Biochemist: The target is a bacterial phytanoyl-CoA dioxygenase: MLPVPAANIVLPAIHPAAPTLAYEKLEQGKNYWVVDDVLPNAQEVAERCFSHQAWEYGLPYQPESWPGMRFHGALLPAELAALEQRVKSLIGKDKIWMAQPPGALRLDCNVAQLVGATESSSHPHTDSRSLCRYACVIYLSPDPDPACGTSFCRLRYPNAAMGGNLVTAPYNNLLDALKVRGLPIEAWYEDLKVENVFNRMLLYKANLVHCASGYFGKELREKRLTTVFFWMAED

The starting minibinder is: MNLTEKEIKERNKDFQEWLNSPDMQLAFIKQKTQQFAERLGSLVSEAHYDKGILSKEEYDELLELTEEFRDKVYKKYGIKSER

Modelled complex:
């Protein structure tokens, strides 16, 4: 594995008023991973999701809002176990686990999420560090808009200088770090977009700033279907 | 880069002033309008697919209205409409 070049990277000048966000160069295999054809039975999983009858809506974990509809248990236990073995191998960790947040009745992991074109848009964020070190999305729409994958973002400044792209301790999320709720997309520079491809897994360090690149579909089976996973990991 | 506490405070103040600029205020208006329309779209989808209280025709009509609302606000503020 090639080392991450930290101290020798020549970065663009940052805006003098920039809040403290760290920067980490995006590099596949180091802080994000793309695996195509990740599920051997992706069509079966997608059909199982589309056929689900008890979708949930709302805010099961605060303060973030989850767009669209969702249900827990997207992957069956054997399917999830196989995925977790693949994830541990990719990130080089022996143990990953789901966080147990205080007061939560249900872990916010192994979730099918279904979102249509009018139900959300790109909202750059990081996942709460107390709940997640690695996040994972598997795209399962059979005929997706490729532009509606996932974007990784850097903070933009008024002079177009590029800023940081991740939240580090002691901050839990962007609100903690920037003291501003929900910066609009115009405040962000898209550093990288991973396209939406059926049966593609995107795995990434959860403290990187990211968002869905877009949403699509009006009819249930035409909407953006993903399965979403969040794991803590050993240090 | 080893910034003093004073330098960090000054940088944060300039960042907040940037957020209050006319261009960023327009971006916040666009965002809030999108968020409101998205909430309506989500409720309409829930009413149709989860609760079964909307017919397909009612679902189609209400979705169209949420998009028209967003587009009208964007036009008022000169924001380019998405598709």
């Amino acid at each position: 594995m090639l080392p991450v070049p930290a101290a020798n990277i020549v970065l663009p000048a940052i805006h003098p008023a920039a809040p403290t966000l760290a920067y980490e160069k995006l590099e596949q295999g180091k802080n994000y991973w793309v695996v195509d054809d990740v599920l051997p039975n992706a069509q079966e999983v997608a059909e199982r999701c589309f056929s689900h009858q008890a979708w949930e809506y709302g805010l099961p974990y605060q303060p973030e809002s989850w767009p669209g509809m969702r249900f827990h248990g997207a992957l069956l236990p054997a399917e999830l176990a196989a995925l977790e073995q693949r994830v541990k191998s990719l990130i080089g960790k022996d143990k990953i686990w789901m966080a147990q947040p205080p007061g939560a009745l249900r872990l916010d992991c192994n979730v099918a999420q279904l979102v249509g074109a009018t139900e959300s848009s790109s909202h750059p964020h990081t996942d709460s560090r107390s709940l997640c070190r690695y996040a994972c999305v598997i795209y399962l729409s059979p005929d997706p808009d490729p532009a509606c994958g996932t974007s990784f973002c850097r903070l933009r400044y008024p002079n177009a200088a590029m800023g940081g792209n991740l939240v580090t301790a002691p901050y839990n999320n962007l609100l903690d770090a920037l003291k501003v709720r929900g910066l609009p997309i115009e405040a962000w520079y898209e550093d990288l977009k991973v396209e939406n491809v059926f049966n593609r897994m995107l795995l990434y360090k959860a403290n990187l700033v990211h968002c869905a690149s877009g949403y699509f579909g009006k009819e249930l089976r035409e909407k953006r279907l993903t399965t979403v996973f969040f794991w803590m990991a050993e240090d | 880069m080893n910034l003093t506490e004073k330098e960090i405070k000054e940088r944060n103040k300039d960042f907040q002033e940037w957020l209050n600029s006319p261009d960023m205020q327009l971006a916040f208006i666009k965002q809030k309008t999108q968020q409101f329309a998205e909430r309506l779209g989500s409720l309409v989808s829930e009413a149709h697919y989860d609760k079964g209280i909307l017919s397909k025709e009612e679902y189609d009509e209400l979705l169209e209205l949420t998009e028209e609302f967003r587009d009208k606000v964007y036009k008022k503020y000169g924001i380019k409409s998405e598709r």

Structural biologist: All the structures and binding outcomes here are computed predictions, not measurements.

Biochemist: The first step mutates the binder from I to F at position 8 and L to K at position 43. Is that predicted to strengthen or weaken binding?

Structural biologist: Neither; predicted binding stays about the same. Both positions lack steady target contacts before and after, so the starting design remains the running best.

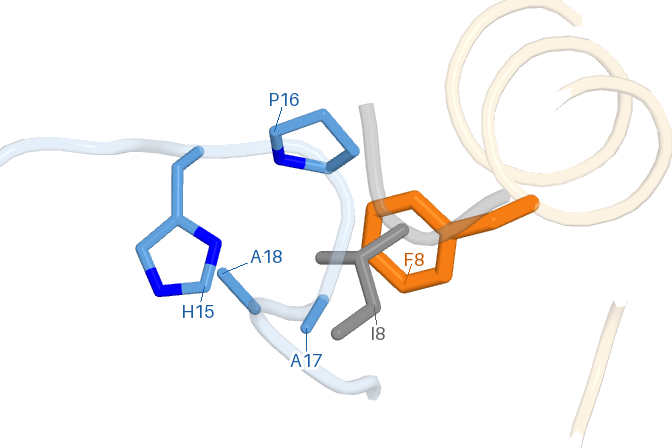
I to F at position 8 near target H15, P16, A17 and A18, with the old side chain gray, the new orange and the target blue. Dashes in these pictures mark polar contacts in a single prediction; some don't hold up in repeat predictions, and the text doesn't count them.

Biochemist: Would N to K at position 2 with E to F at position 46 beat the running best?

Structural biologist: Most likely, yes, and both carry forward. In helix 3, E46 touches only the target's Y57, whereas F46 also reaches E56 and M69. A ring plausibly suits those aromatic and methionine surfaces, though K2, without steady contact, arrives alongside it.

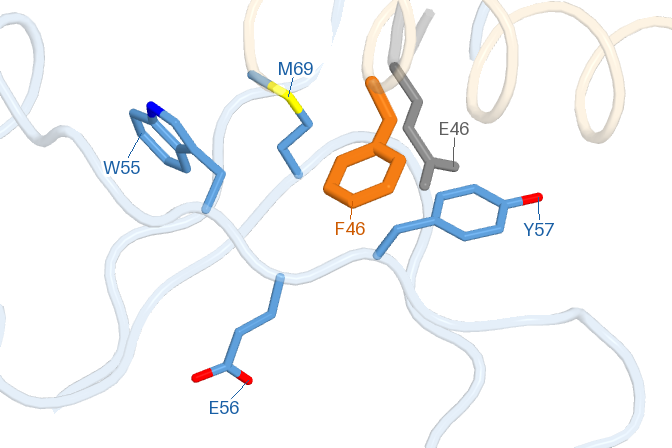
E to F at position 46, with target W55, E56, Y57 and M69.

Biochemist: Do F to W at position 46, D to F at position 50 and K to E at position 56 disrupt association?

Structural biologist: Yes, in the prediction, and the binder shifts. Of its target partners, position 46 keeps only Y57. Position 50 loses its hydrogen bond to the target's W55 backbone, and position 56 its salt bridge to target E219.

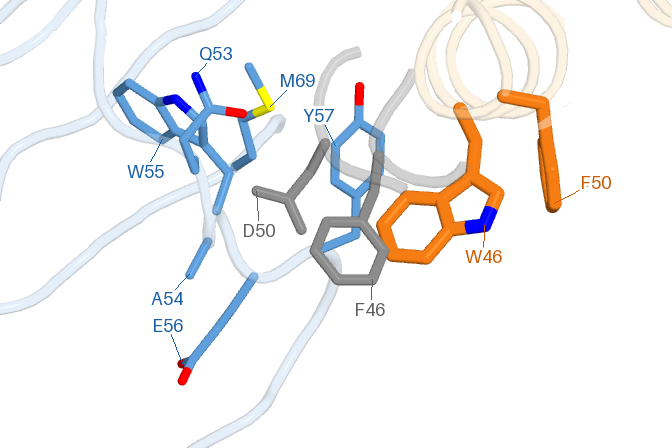
F to W at position 46 and D to F at position 50, with target residues Q53 to Y57 and M69.

Biochemist: Is binding diminished by Y to F at position 49 and E to H at position 82?

Structural biologist: No, predicted binding is about level, and neither is kept. Removing the hydroxyl costs hydrogen bonds to target K218, E219 and L220, but the ring still rests on the last two and adds K223 in a shifted pose. H82 has no steady partner.

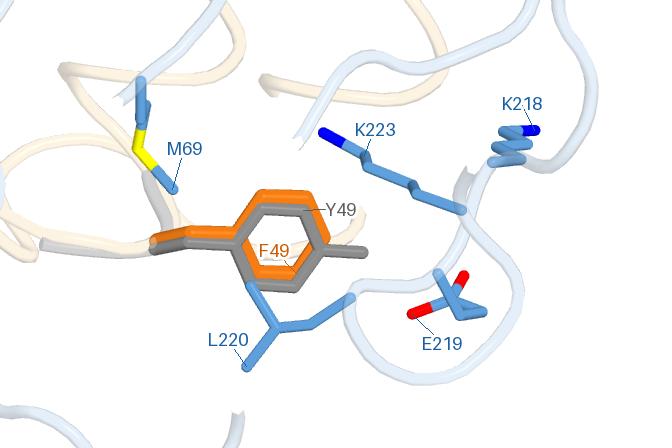
Y to F at position 49, with target M69, K218, E219, L220 and K223.

Biochemist: Do D to S at position 23, F to V at position 28 and R to W at position 39 strengthen or weaken binding?

Structural biologist: They are predicted to weaken it. The pose moves, S23 loses the target's V10, and the smaller V28 keeps target P184 but loses L183. W39 gains a backbone hydrogen bond to target Y57, apparently too little compensation.

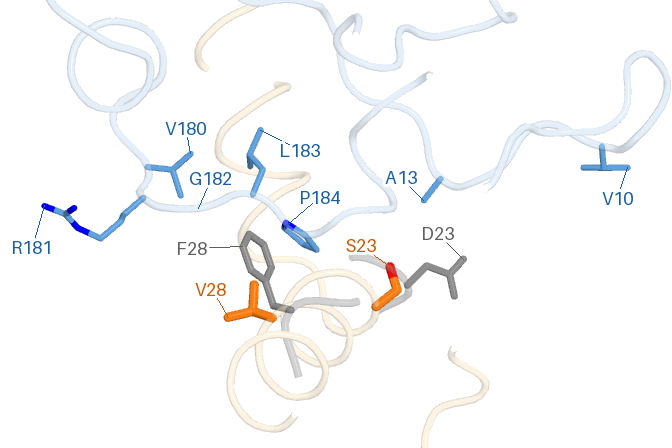
F to V at position 28 and D to S at position 23, with target V10, A13 and V180 to P184.

Biochemist: Would E to S at position 38, Y to F at position 49 and T to K at position 66 beat the running best?

Structural biologist: Most likely, yes, and all three stay. K66 gives helix 4 a new hydrogen bond to target T118. S38 retains target E119 and S120 but lets go of S121; removing an acid beside E119 may ease repulsion. F49 again trades hydrogen bonds for contact with target K223. No mutation can take sole credit.

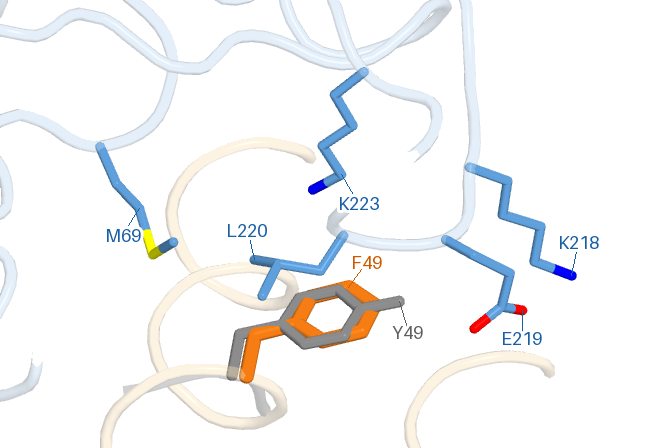
Y to F at position 49, beside target M69, K218, E219, L220 and K223.

Biochemist: Do L to F at position 26, G to Y at position 41 and G to L at position 78 disrupt association?

Structural biologist: Yes, the prediction is worse. F26 loses the target's P5, and L78 has no steady contact. Y41 settles against target T118 while K66 loses its hydrogen bond there, possibly through crowding.

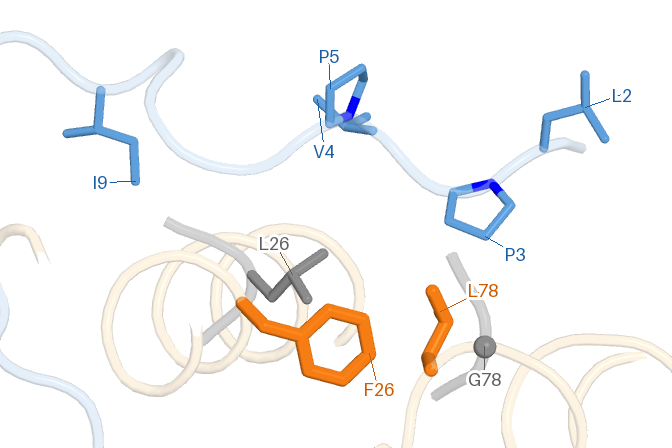
L to F at position 26 and G to L at position 78, with target L2 to P5 and I9.

Biochemist: Is binding diminished by P to Q at position 22 and Y to H at position 59?

Structural biologist: No, it is predicted to hold about steady, so the running best stands. Position 22 stays off the target, and histidine's ring leans on target K218 as tyrosine's does.

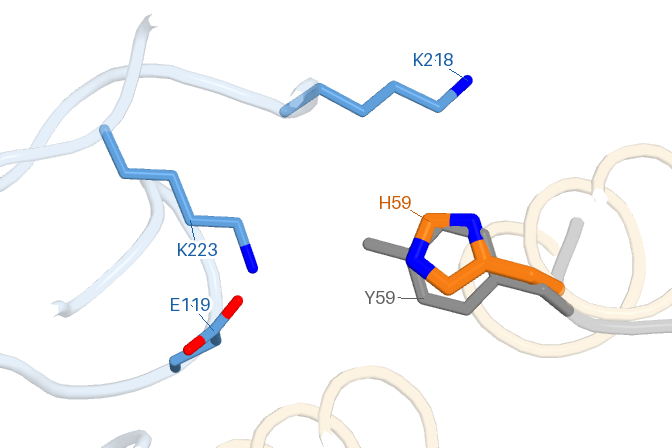
Y to H at position 59, with target E119, K218 and K223.

Biochemist: Is binding stronger or weaker with M to Y at position 24 and Q to V at position 31?

Structural biologist: Weaker, by prediction. Y24 loses the target's P184. Valine cannot replace glutamine's hydrogen bonds to the backbone of target G182 and L183, and as the binder shifts, its F28 also leaves L183.

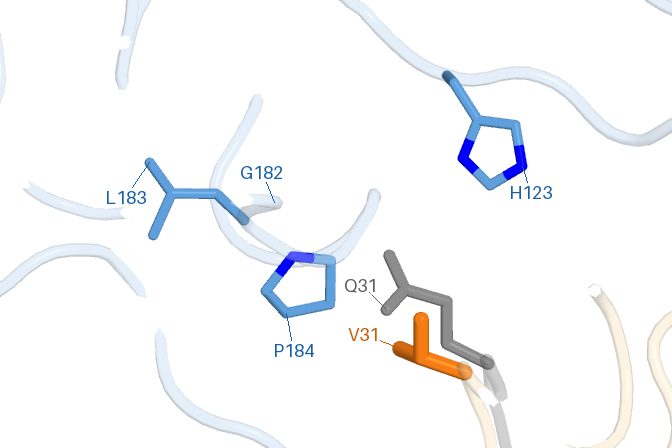
Q to V at position 31, with target H123, G182, L183 and P184.

Biochemist: Would L to F at position 3, F to Q at position 49 and L to G at position 63 beat the running best?

Structural biologist: Probably not; they would fall short. Q49 hydrogen-bonds to target K218 and K223, but packs against only L220. Positions 3 and 63 have little contact to lose, though glycine may loosen helix 4.

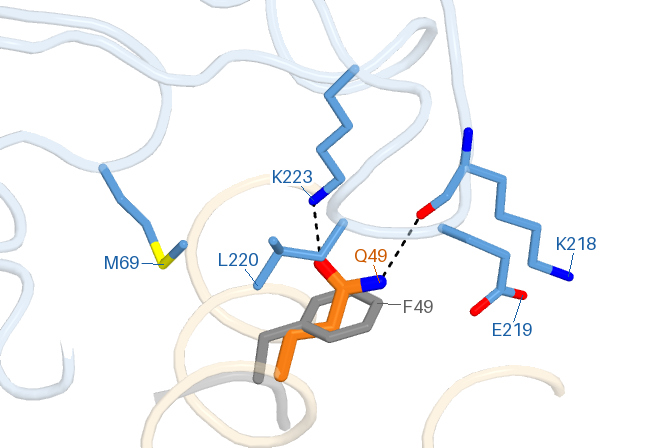
F to Q at position 49, with target M69, K218, E219, L220 and K223.

Biochemist: Do F to Y at position 46 and L to H at position 63 disrupt association?

Structural biologist: No, predicted association is essentially unaffected, and neither is adopted. Y46 keeps target E56, Y57 and M69, and H63 adds a hydrogen bond to target T118 without evident benefit.

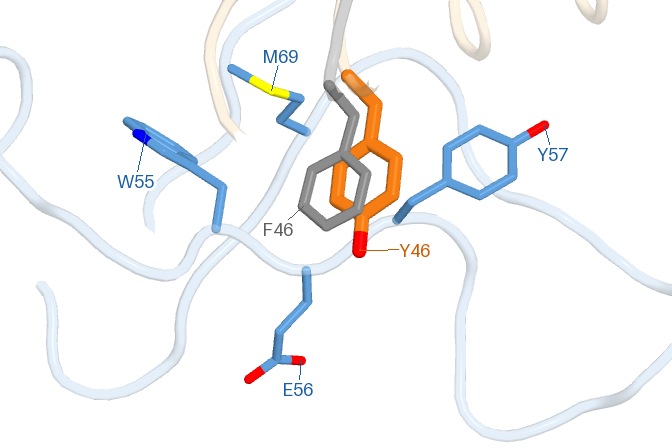
F to Y at position 46, with target W55, E56, Y57 and M69.

Biochemist: Is binding diminished by L to I at position 3 and K to D at position 56?

Structural biologist: No, it is predicted to be much the same, so nothing carries forward. Position 3 remains out of contact. D56 loses the salt bridge to target E219, but also escapes the like charge of target K218, so the effects may cancel.

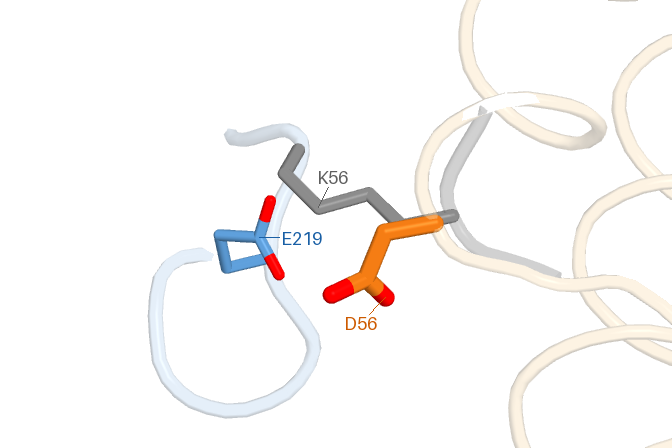
K to D at position 56, with target E219.

Biochemist: Do S to N at position 38, F to E at position 46 and D to Q at position 50 strengthen or weaken binding?

Structural biologist: Neither, in the prediction, and the running best stays. E46 retreats to target Y57 alone, while N38 gains a hydrogen bond to target S121, and Q50 swaps target A54 for Y57. The ring at 46 is apparently dispensable in this combination.

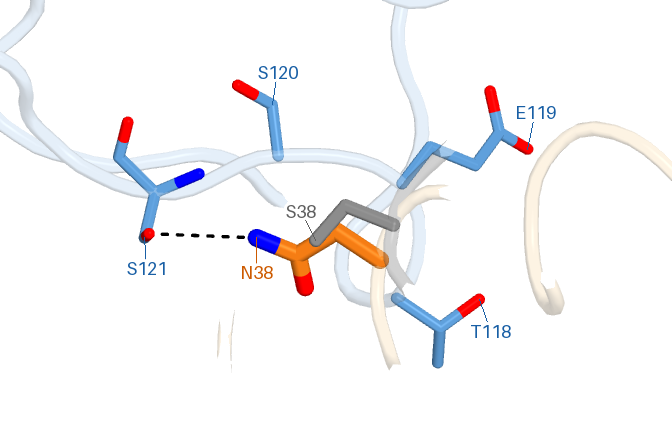
S to N at position 38, with target T118 to S121.

Biochemist: Would Q to L at position 16, Y to L at position 59 and L to A at position 63 beat the running best?

Structural biologist: Probably not; they are predicted to fall far short. L16 picks up the target's I14, but positions 59 and 63 both lose target K218 and the pose shifts. Since histidine is tolerated at 59, a flat ring may matter there.

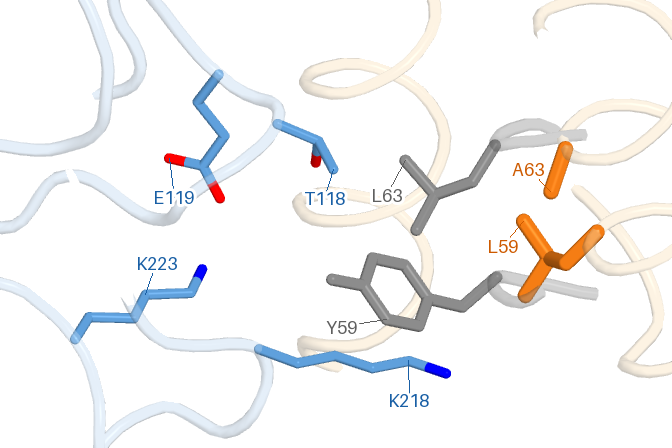
Y to L at position 59 and L to A at position 63, with target T118, E119, K218 and K223.

Biochemist: Do I to F at position 8 and L to A at position 43 disrupt association?

Structural biologist: No, they are predicted to promote it, and both are kept. I8 only grazes target P19, whereas F8 nestles against T20, L178 and K179. A43 retains target Y57. The binder's K2 now reaches target P170 and Y171 and forms a salt bridge with D176. F8 brings no gain in the first step, so its value may depend on the surrounding sequence.

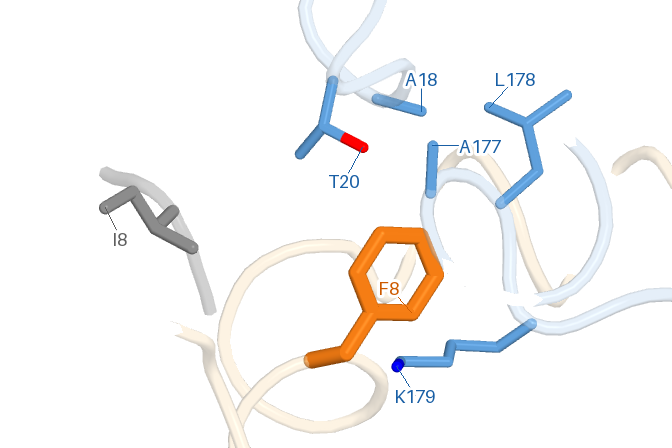
I to F at position 8, with the old binder overlaid on the new pose and target A18, T20 and A177 to K179.

Biochemist: Is binding diminished by N to L at position 12 and F to L at position 49?

Structural biologist: Yes, sharply, in the prediction. L49 holds target L220 but loses E219 and K223, perhaps lacking the ring's breadth. Position 12 only brushes the target either way, yet nearby K2 loses its contacts.

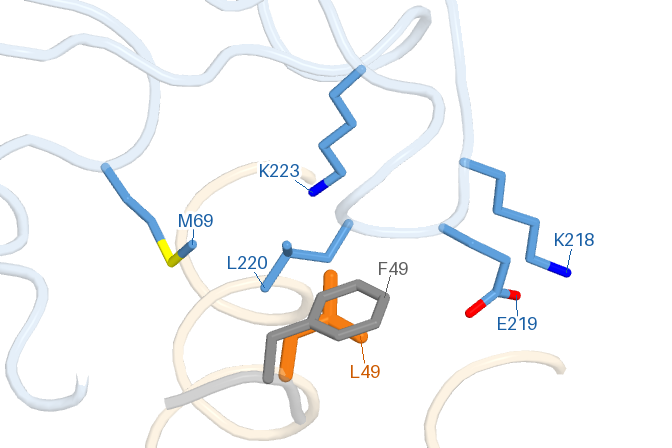
F to L at position 49, with target M69, K218, E219, L220 and K223.

Biochemist: Do D to L at position 14, W to I at position 18 and Y to Q at position 59 strengthen or weaken binding?

Structural biologist: They are predicted to weaken it. Position 14 leaves target H15, and position 18 leaves P12, I14 and A187, both moving to the target's P158. Q59 loses target K218, and the binder's K2 disengages.

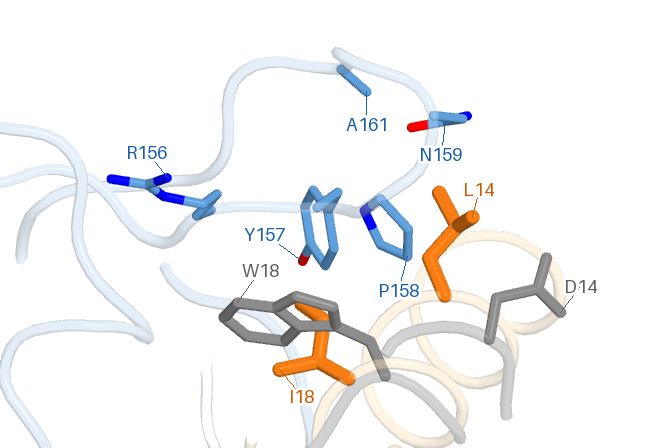
W to I at position 18 and D to L at position 14, with the old binder overlaid on the new pose and target R156 to N159 and A161.

Biochemist: Would F to Y at position 49 with E to N at position 67 beat the running best?

Structural biologist: Probably not; it would fall short. Y49 regains its hydrogen bonds but loses target K223. N67 hardly reaches target T118, where E67 packs, and K66 loses its bond to that residue's backbone. With the earlier Y and F variants about even, the hydroxyl may not be the cause.

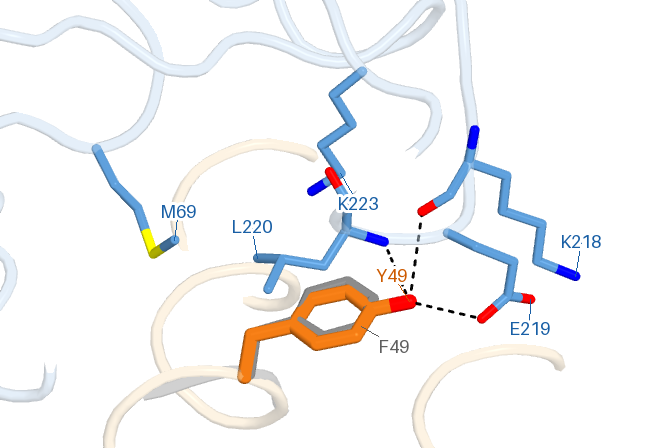
F to Y at position 49, with target M69, K218, E219, L220 and K223.

Biochemist: Which design comes out best overall?

Structural biologist: The one carrying K2, F8, S38, A43, F46, F49 and K66. Its modelled interface is confident, and it is predicted to bind far better than the start: MKLTEKEFKERNKDFQEWLNSPDMQLAFIKQKTQQFASRLGSAVSFAHFDKGILSKEEYDELLELKEEFRDKVYKKYGIKSER

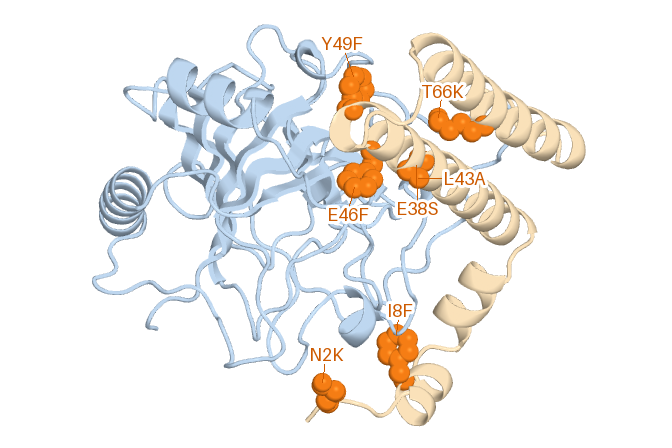
The final complex, with the target pale blue, the binder pale orange and side chains differing from the start as orange spheres.

Biochemist: What does this target want from a binder?

Structural biologist: The predictions favor aromatic side chains spread across the interface: F8 against target L178 and K179, W18 against P12 and I14, F28 against L183 and P184, F49 against E219, L220 and K223, and a ring at 59 against K218. At 46, F or Y covers target Y57 and M69, though less critically.

They also favor polar partners: K2 for target D176, Q31 for the G182 backbone, D or Q at 50 for the W55 backbone, and K66 and E67 beside T118. They disfavor replacing the rings at 18, 28, 49 and 59 with aliphatic or amide side chains, removing the amide at 31, or adding bulk at 41. Since mutations always come in groups, each preference is an inference.